The starting design is a nanobody aimed at a Bacteroidota protein containing a cyclo-malto-dextrinase C-terminal domain.

Target: MKHYVLQKGVYVYERYLDNKNILVFMNGTSNDVEINLDRYAESIKNRQSGKDVISGRTVSLDNTLKLSPKEILILE

Starting nanobody: QVQLVESGGGLVQPGGSLRLSCAASGFTISNNLMSWVRQAPGEGFEWVSSILRDGLVLDGDSAKGRFTTSRDDAKNTLYLQMSNLQPEDTGVYYCATVHLRNPRNRYYSWGQGTQVTVSS

Backbone model:
């Protein structure tokens, strides 16, 4: 649905599926990246958290998000 | 030792079809999130799709209606069936996954990629 280019090599995709907003974050770079979410699209900023589909951990979206090299992080 | 090896790329005419394969070794793909990602020449990466452990497929905009992601657990292989290919689908297609060593130690693997070229 929505696609954001946060910086070179770092992307966010928002998908709406069956009562769920799913966020996909991709760091295509070889570096750790820390993203300040305060300044980005309202739909991302308005979500306070998401559940990592891999670990089941709750990930905060209210300030910053750190992505490891080559990370694909999916939050539901 | 985790390995992901993509294959099935090649040159096709517009409107054509290809099936990409990603053979995984060193882990069981049904226990992991698996993803397809592509990079067009001179462009950034684009998320194509992911398949979750329970088999749910999440498609990016490029995949919707044209590409089908699946896995064969017996062969430990992820597939991307592409149809109605167009020149803008040209790029290197990678499969990728994330592993948990423990709750706080994750590592990410990408394959070497397979080239898809859509041209007359």
């Amino acid at each position: 649905m929505k696609h954001y280019v946060l910086q070179k090599g770092v992307y966010v995709y928002e998908r709406y599926l069956d009562n769920k907003n799913i966020l996909v974050f991709m760091n295509g770079t070889s570096n750790d990246v820390e993203i300040n979410l305060d300044r980005y699209a309202e739909s991302i900023k308005n979500r306070q958290s998401g559940k990592d589909v891999i670990s089941g951990r709750t990930v905060s979206l209210d300030n910053t998000l750190k992505l490891s090299p080559k990370e694909i992080l999916i939050l539901e | 030792q985790v390995q992901l090896v993509e294959s099935g790329g090649g040159l096709v005419q517009p409107g054509g079809s290809l099936r990409l394969s990603c053979a995984a070794s060193g882990f069981t793909i049904s226990n992991n999130l698996m993803s397809w990602v592509r990079q067009a020449p001179g462009e950034g990466f684009e998320w194509v799709s992911s398949i979750l452990r329970d088999g749910l497929v999440l498609d990016g905009d490029s995949a919707k209606g044209r590409f089908t992601t699946s896995r064969d657990d017996a062969k430990n292989t992820l597939y991307l069936q592409m149809s109605n290919l167009q020149p803008e689908d040209t790029g290197v297609y990678y499969c990728a996954t994330v592993h948990l060593r423990n709750p706080r130690n994750r590592y990410y693997s990408w394959g070497q990629g397979t080239q898809v070229t859509v041209s007359s």

All structures and outcomes here are computed predictions, and real binding may differ. Residues are numbered sequentially along each chain.

The nanobody grips with both its framework and its CDR loops. Framework residues Phe45 and Trp47 make backbone hydrogen bonds to target Tyr11 and Tyr13, while Val37 and Trp110 cover target Met26. From the loops, Leu33, Leu58, Val98 and Leu100 meet a hydrophobic patch around target Ile54 and Ile74.

## Round 1: positions 50 and 106

Problem: Binder Ser50 grazes target Ile74, and binder Arg106 forms a salt bridge with target Asp52. Does lysine in place of Ser50, with threonine in place of Arg106, leave binding intact?

Solution: No, predicted binding is badly impaired, and no reliable pose emerges. Losing the bridge or crowding a charge against Ile74 could be responsible.

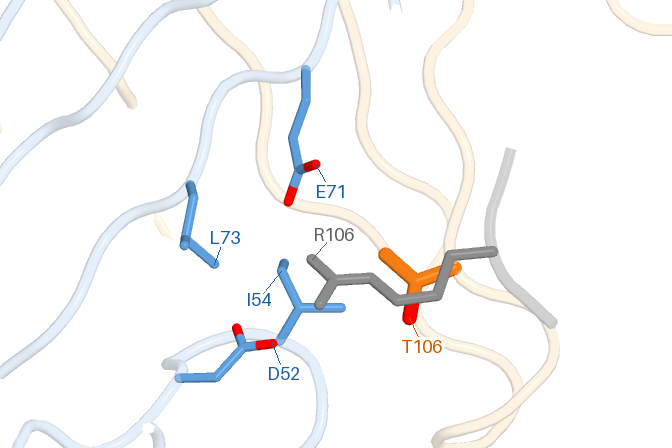
Threonine (orange) in place of Arg106 (gray), overlaid on the starting pose, with target Asp52, Ile54 and Glu71 (blue). Here and below, any dashes link polar atoms that lie close in one sampled model; the text follows the consensus of the predictions, so the two can differ.

## Round 2: positions 98 and 104

Problem: Binder Val98 rests on target Ile54, and binder Arg104 brushes target Arg57. How does isoleucine in place of Val98, with serine in place of Arg104, alter recognition?

Solution: Predicted recognition is essentially unchanged, so the starting design stays. Ile98 also reaches target Ile72 and Ser104 makes no lasting contact, while gains and losses elsewhere may cancel.

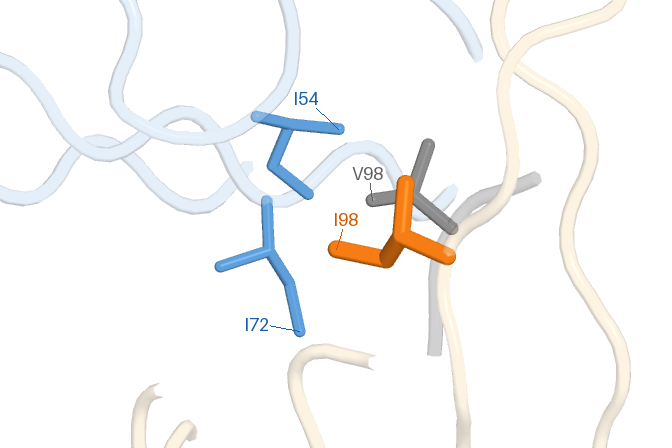
Isoleucine in place of Val98, with target Ile54 and Ile72.

## Round 3: positions 32 and 106

Problem: Binder Asn32 has no regular partner, while binder Arg106 pairs with target Asp52. What is the outcome of glycine in place of Asn32 and lysine in place of Arg106?

Solution: Improved predicted binding, making this the running best. Lys106 bridges target Asp52 and Glu71 and leans on target Ile54, while binder Arg53 gains contacts with target Val53 and Ile54. Lysine plausibly suits the acidic pair, though glycine may contribute too.

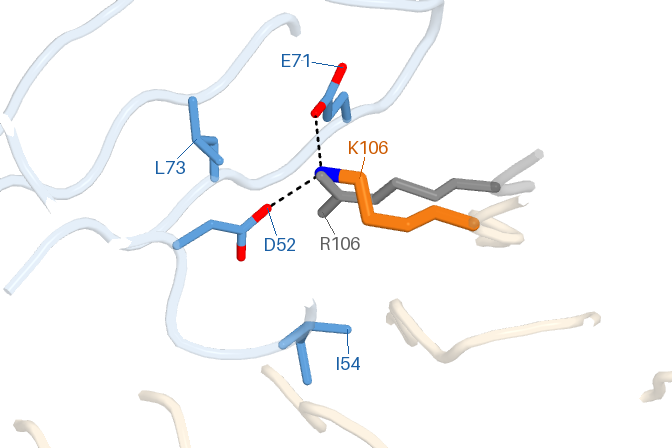
Lysine in place of Arg106, with target Asp52, Ile54 and Glu71.

## Round 4: positions 35 and 104

Problem: Binder Ser35 skims target Ile72, and binder Arg104 sits near the similarly charged target Arg57. Does aspartate in place of Ser35, with leucine in place of Arg104, make a stronger or weaker binder?

Solution: A much weaker one, as modelled. The pose shifts, Asp35 grazes target Met26, Leu104 finds no partner, and framework packing loosens. Charge beside a hydrophobic surface is the likelier cause.

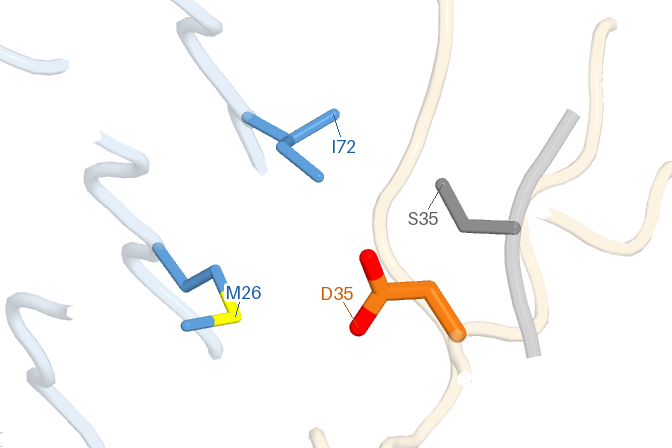
Aspartate in place of Ser35, with target Met26 and Ile72.

## Round 5: positions 33 and 100

Problem: Binder Leu33 covers target Ile54 and Ile74, and binder Leu100 shares Ile54. Gain, loss or no change from aspartate in place of Leu33 and tyrosine in place of Leu100?

Solution: A large predicted loss, without a dependable pose. Burying aspartate against isoleucines is probably costly.

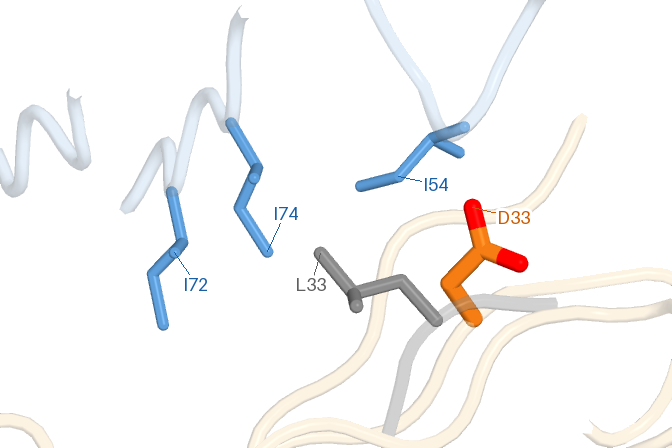
Aspartate in place of Leu33, with target Ile54, Ile72 and Ile74.

## Round 6: positions 59 and 100

Problem: Binder Asp59 makes a backbone hydrogen bond to target Arg15, and binder Leu100 touches target Ile54. Does serine in place of Asp59, with glycine in place of Leu100, leave binding intact?

Solution: No, it impairs predicted binding. Ser59 keeps the backbone bond, but Gly100 loses touch with the target, suggesting that the missing leucine matters.

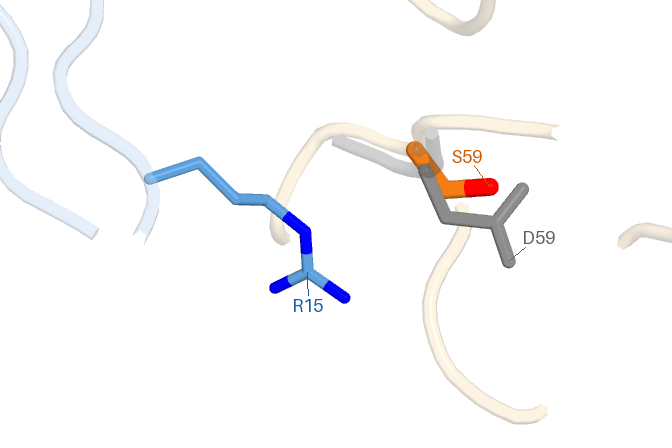
Serine in place of Asp59, with target Arg15.

## Round 7: positions 35 and 58

Problem: Binder Ser35 skims target Ile72, and binder Leu58 lies against target Ile22 and Ile74. How does glutamate in place of Ser35, with phenylalanine in place of Leu58, alter recognition?

Solution: Predicted recognition worsens sharply, leaving the pose uncertain. An acid at 35 is again suspect, although the larger ring might also clash.

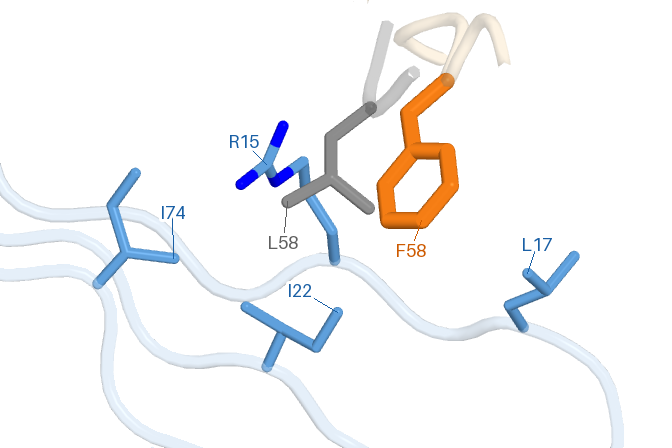
Phenylalanine in place of Leu58, with target Arg15, Leu17, Ile22 and Ile74.

## Round 8: positions 98 and 100

Problem: Binder Val98 and Leu100 share target Ile54, and the valine also meets target Ile72. What is the outcome of alanine in place of Val98 and tyrosine in place of Leu100?

Solution: Predicted binding is about the same, and neither edit is kept. Ala98 only brushes Ile72, while Tyr100 covers Ile54 and hydrogen-bonds to target Ser55, perhaps compensating. Tolerance of tyrosine here points to Asp33 as the trouble in round 5.

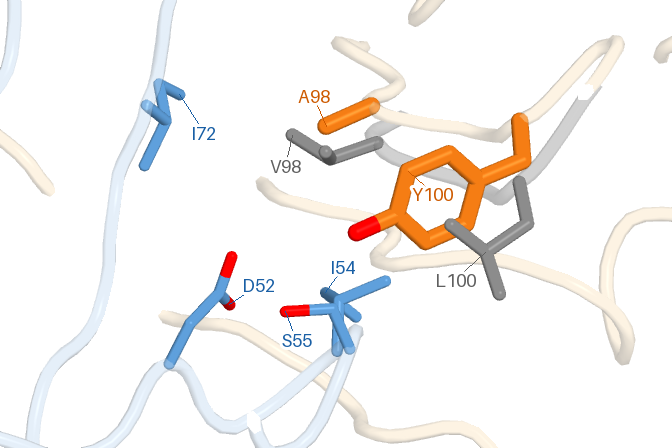
Tyrosine in place of Leu100 and alanine in place of Val98, with target Ile54, Ser55 and Ile72.

## Round 9: positions 52 and 104

Problem: Binder Leu52 just reaches target Val53 and Ile74, and binder Arg104 remains near target Arg57. Does tyrosine in place of Leu52, with glycine in place of Arg104, make a stronger or weaker binder?

Solution: A stronger one by prediction, and the new running best. Tyr52 settles against both hydrophobic residues and hydrogen-bonds to target Glu76, while Gly104 only grazes Arg57. Fuller packing and reduced charge repulsion may both help.

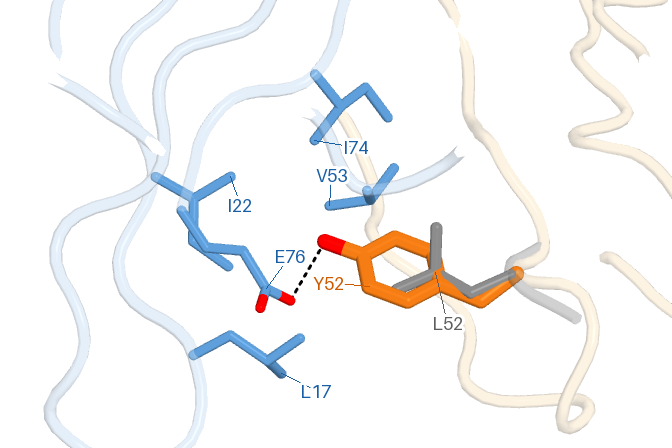
Tyrosine in place of Leu52, with target Val53, Ile74 and Glu76.

## Round 10: positions 57 and 98

Problem: Binder Val57 has no consistent target contact, and binder Val98 rests on target Ile72. Gain, loss or no change from isoleucine in place of Val57 and threonine in place of Val98?

Solution: A predicted gain, and both edits join the running best. Threonine, shaped like valine but bearing a hydroxyl, hydrogen-bonds to the backbone of Ile72. It is the likelier contributor, since Ile57 still lacks a partner.

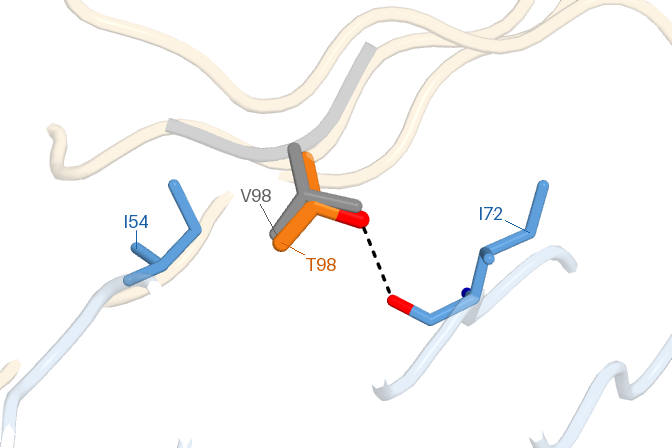
Threonine in place of Val98, with target Ile54 and Ile72.

## Round 11: positions 99 and 103

Problem: Binder His99 and Pro103 make no lasting target contacts. Does tyrosine in place of His99, with aspartate in place of Pro103, leave binding intact?

Solution: Yes, predicted binding is essentially untouched, probably because neither new residue engages the target. The running best stands.

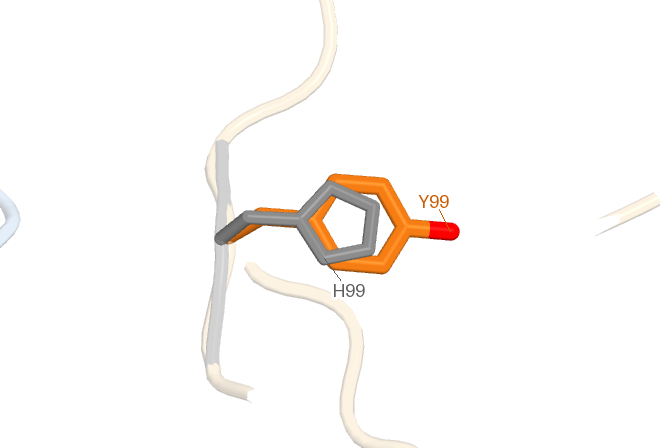
Tyrosine in place of His99, with no target residue close enough to draw.

## Round 12: positions 52 and 100

Problem: Binder Tyr52 covers target Val53 and Ile74, and binder Leu100 touches target Ile54. How does serine in place of both Tyr52 and Leu100 alter recognition?

Solution: Modelled recognition worsens greatly. Neither serine holds a contact, and binder Lys106 loses its bridge to target Glu71. Small polar side chains seem unable to cover this patch.

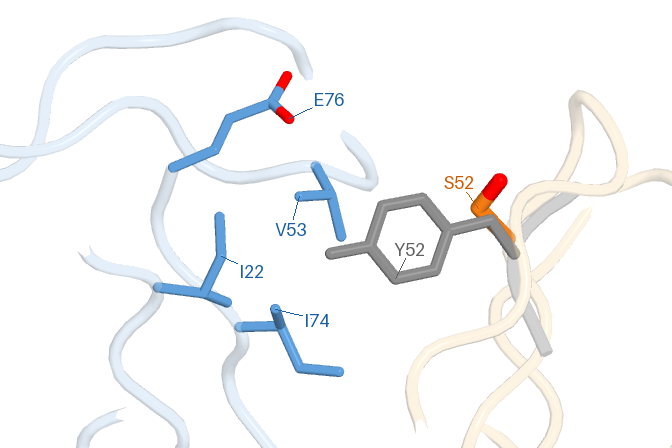
Serine in place of Tyr52, with target Val53, Ile74 and Glu76.

## Round 13: positions 32 and 106

Problem: Binder Gly32 grazes target Ile54, and binder Lys106 bridges target Asp52 and Glu71. What is the outcome of arginine in place of Gly32 and glutamate in place of Lys106?

Solution: Severely impaired predicted binding, with no trustworthy pose. The target's acids probably repel glutamate, and arginine's bulk may add to the damage.

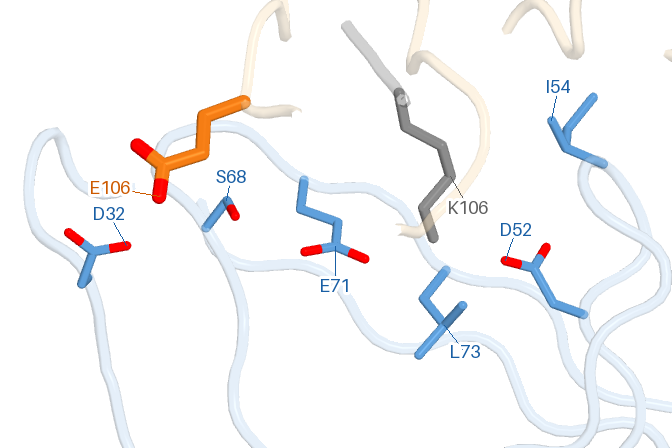
Glutamate in place of Lys106, overlaid on the running best's pose, with target Asp52, Ile54 and Glu71.

## Round 14: positions 32 and 52

Problem: Binder Gly32 brushes target Ile54, and binder Tyr52 lies on target Val53 and Ile74. Does serine in place of Gly32, with alanine in place of Tyr52, make a stronger or weaker binder?

Solution: A weaker one is predicted. Ser32 keeps the light touch, but Ala52 falls out of contact, which again suggests the ring matters.

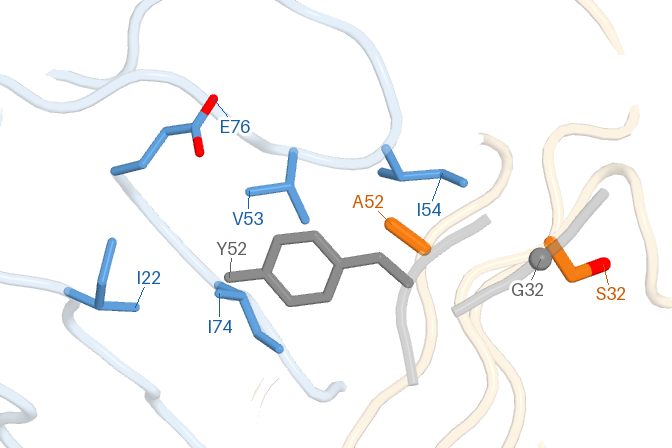
Alanine in place of Tyr52 and serine in place of Gly32, with target Val53, Ile54 and Ile74.

## Round 15: positions 32 and 100

Problem: Binder Gly32 touches target Ile54 lightly, and binder Leu100 more fully. Gain, loss or no change from tyrosine in place of Gly32 and valine in place of Leu100?

Solution: A large predicted loss. Neither newcomer holds a contact, and binder Thr98 loses its hydrogen bond. Valine may be too short, and tyrosine may disturb neighbouring loops.

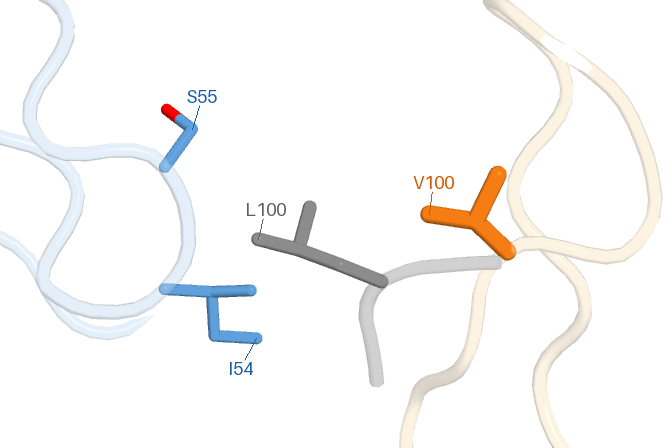
Valine in place of Leu100, with target Ile54 and Ser55.

## Round 16: positions 33 and 59

Problem: Binder Leu33 covers target Ile54 and Ile74, and binder Asp59 has its backbone bond to target Arg15. Does glutamate in place of Leu33, with threonine in place of Asp59, leave binding intact?

Solution: No, predicted binding suffers heavily, and no convincing pose appears. As in round 5, an acid facing isoleucines is the likely cause.

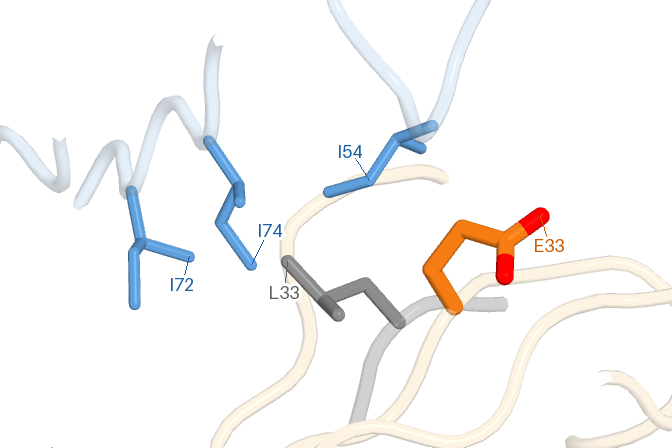
Glutamate in place of Leu33, with target Ile54, Ile72 and Ile74.

## Round 17: positions 50 and 96

Problem: Binder Ser50 and Ala96 skim target Ile74 and Ile72, respectively. How does leucine in place of Ser50, with isoleucine in place of Ala96, alter recognition?

Solution: Predicted recognition is far worse, with no reliable pose to explain why. These positions may lack room for larger side chains, even hydrophobic ones.

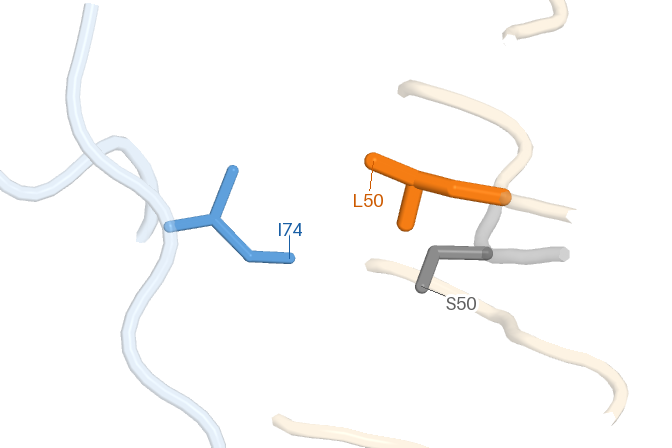
Leucine in place of Ser50, with target Ile74.

## What this target wants

The overall best comes from round 10 and carries Gly32, Tyr52, Ile57, Thr98, Gly104 and Lys106. Its predicted binding is far better than the starting design's, with moderate confidence in the modelled interface.

Final nanobody: QVQLVESGGGLVQPGGSLRLSCAASGFTISNGLMSWVRQAPGEGFEWVSSIYRDGLILDGDSAKGRFTTSRDDAKNTLYLQMSNLQPEDTGVYYCATTHLRNPGNKYYSWGQGTQVTVSS

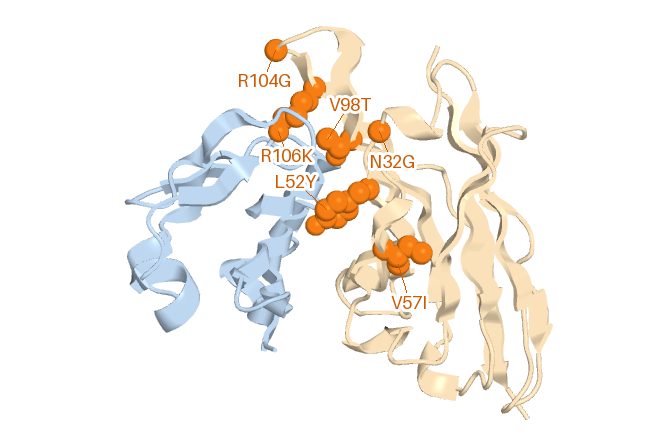
The final complex, with the target pale blue, the binder pale orange and side chains that differ from the start as orange spheres.

The predictions favor hydrophobic cover over target Val53, Ile54 and Ile74, supplied by binder Leu33, Tyr52, Leu58 and a sizeable side chain such as leucine at 100. Alongside it, they favor specific polar partners: binder Lys106 for target Asp52 and Glu71, and binder Thr98 for the backbone of target Ile72. The framework's Val37, Phe45, Trp47 and Trp110, never edited, carry much of the remaining interface.

Because the edits came in pairs, each single-position preference is an inference. On the binder, the predictions favor keeping 32, 50 and 96 small, and avoiding acids at 33, 35 and 106, short side chains at 52 and 100, and perhaps positive charge at 104.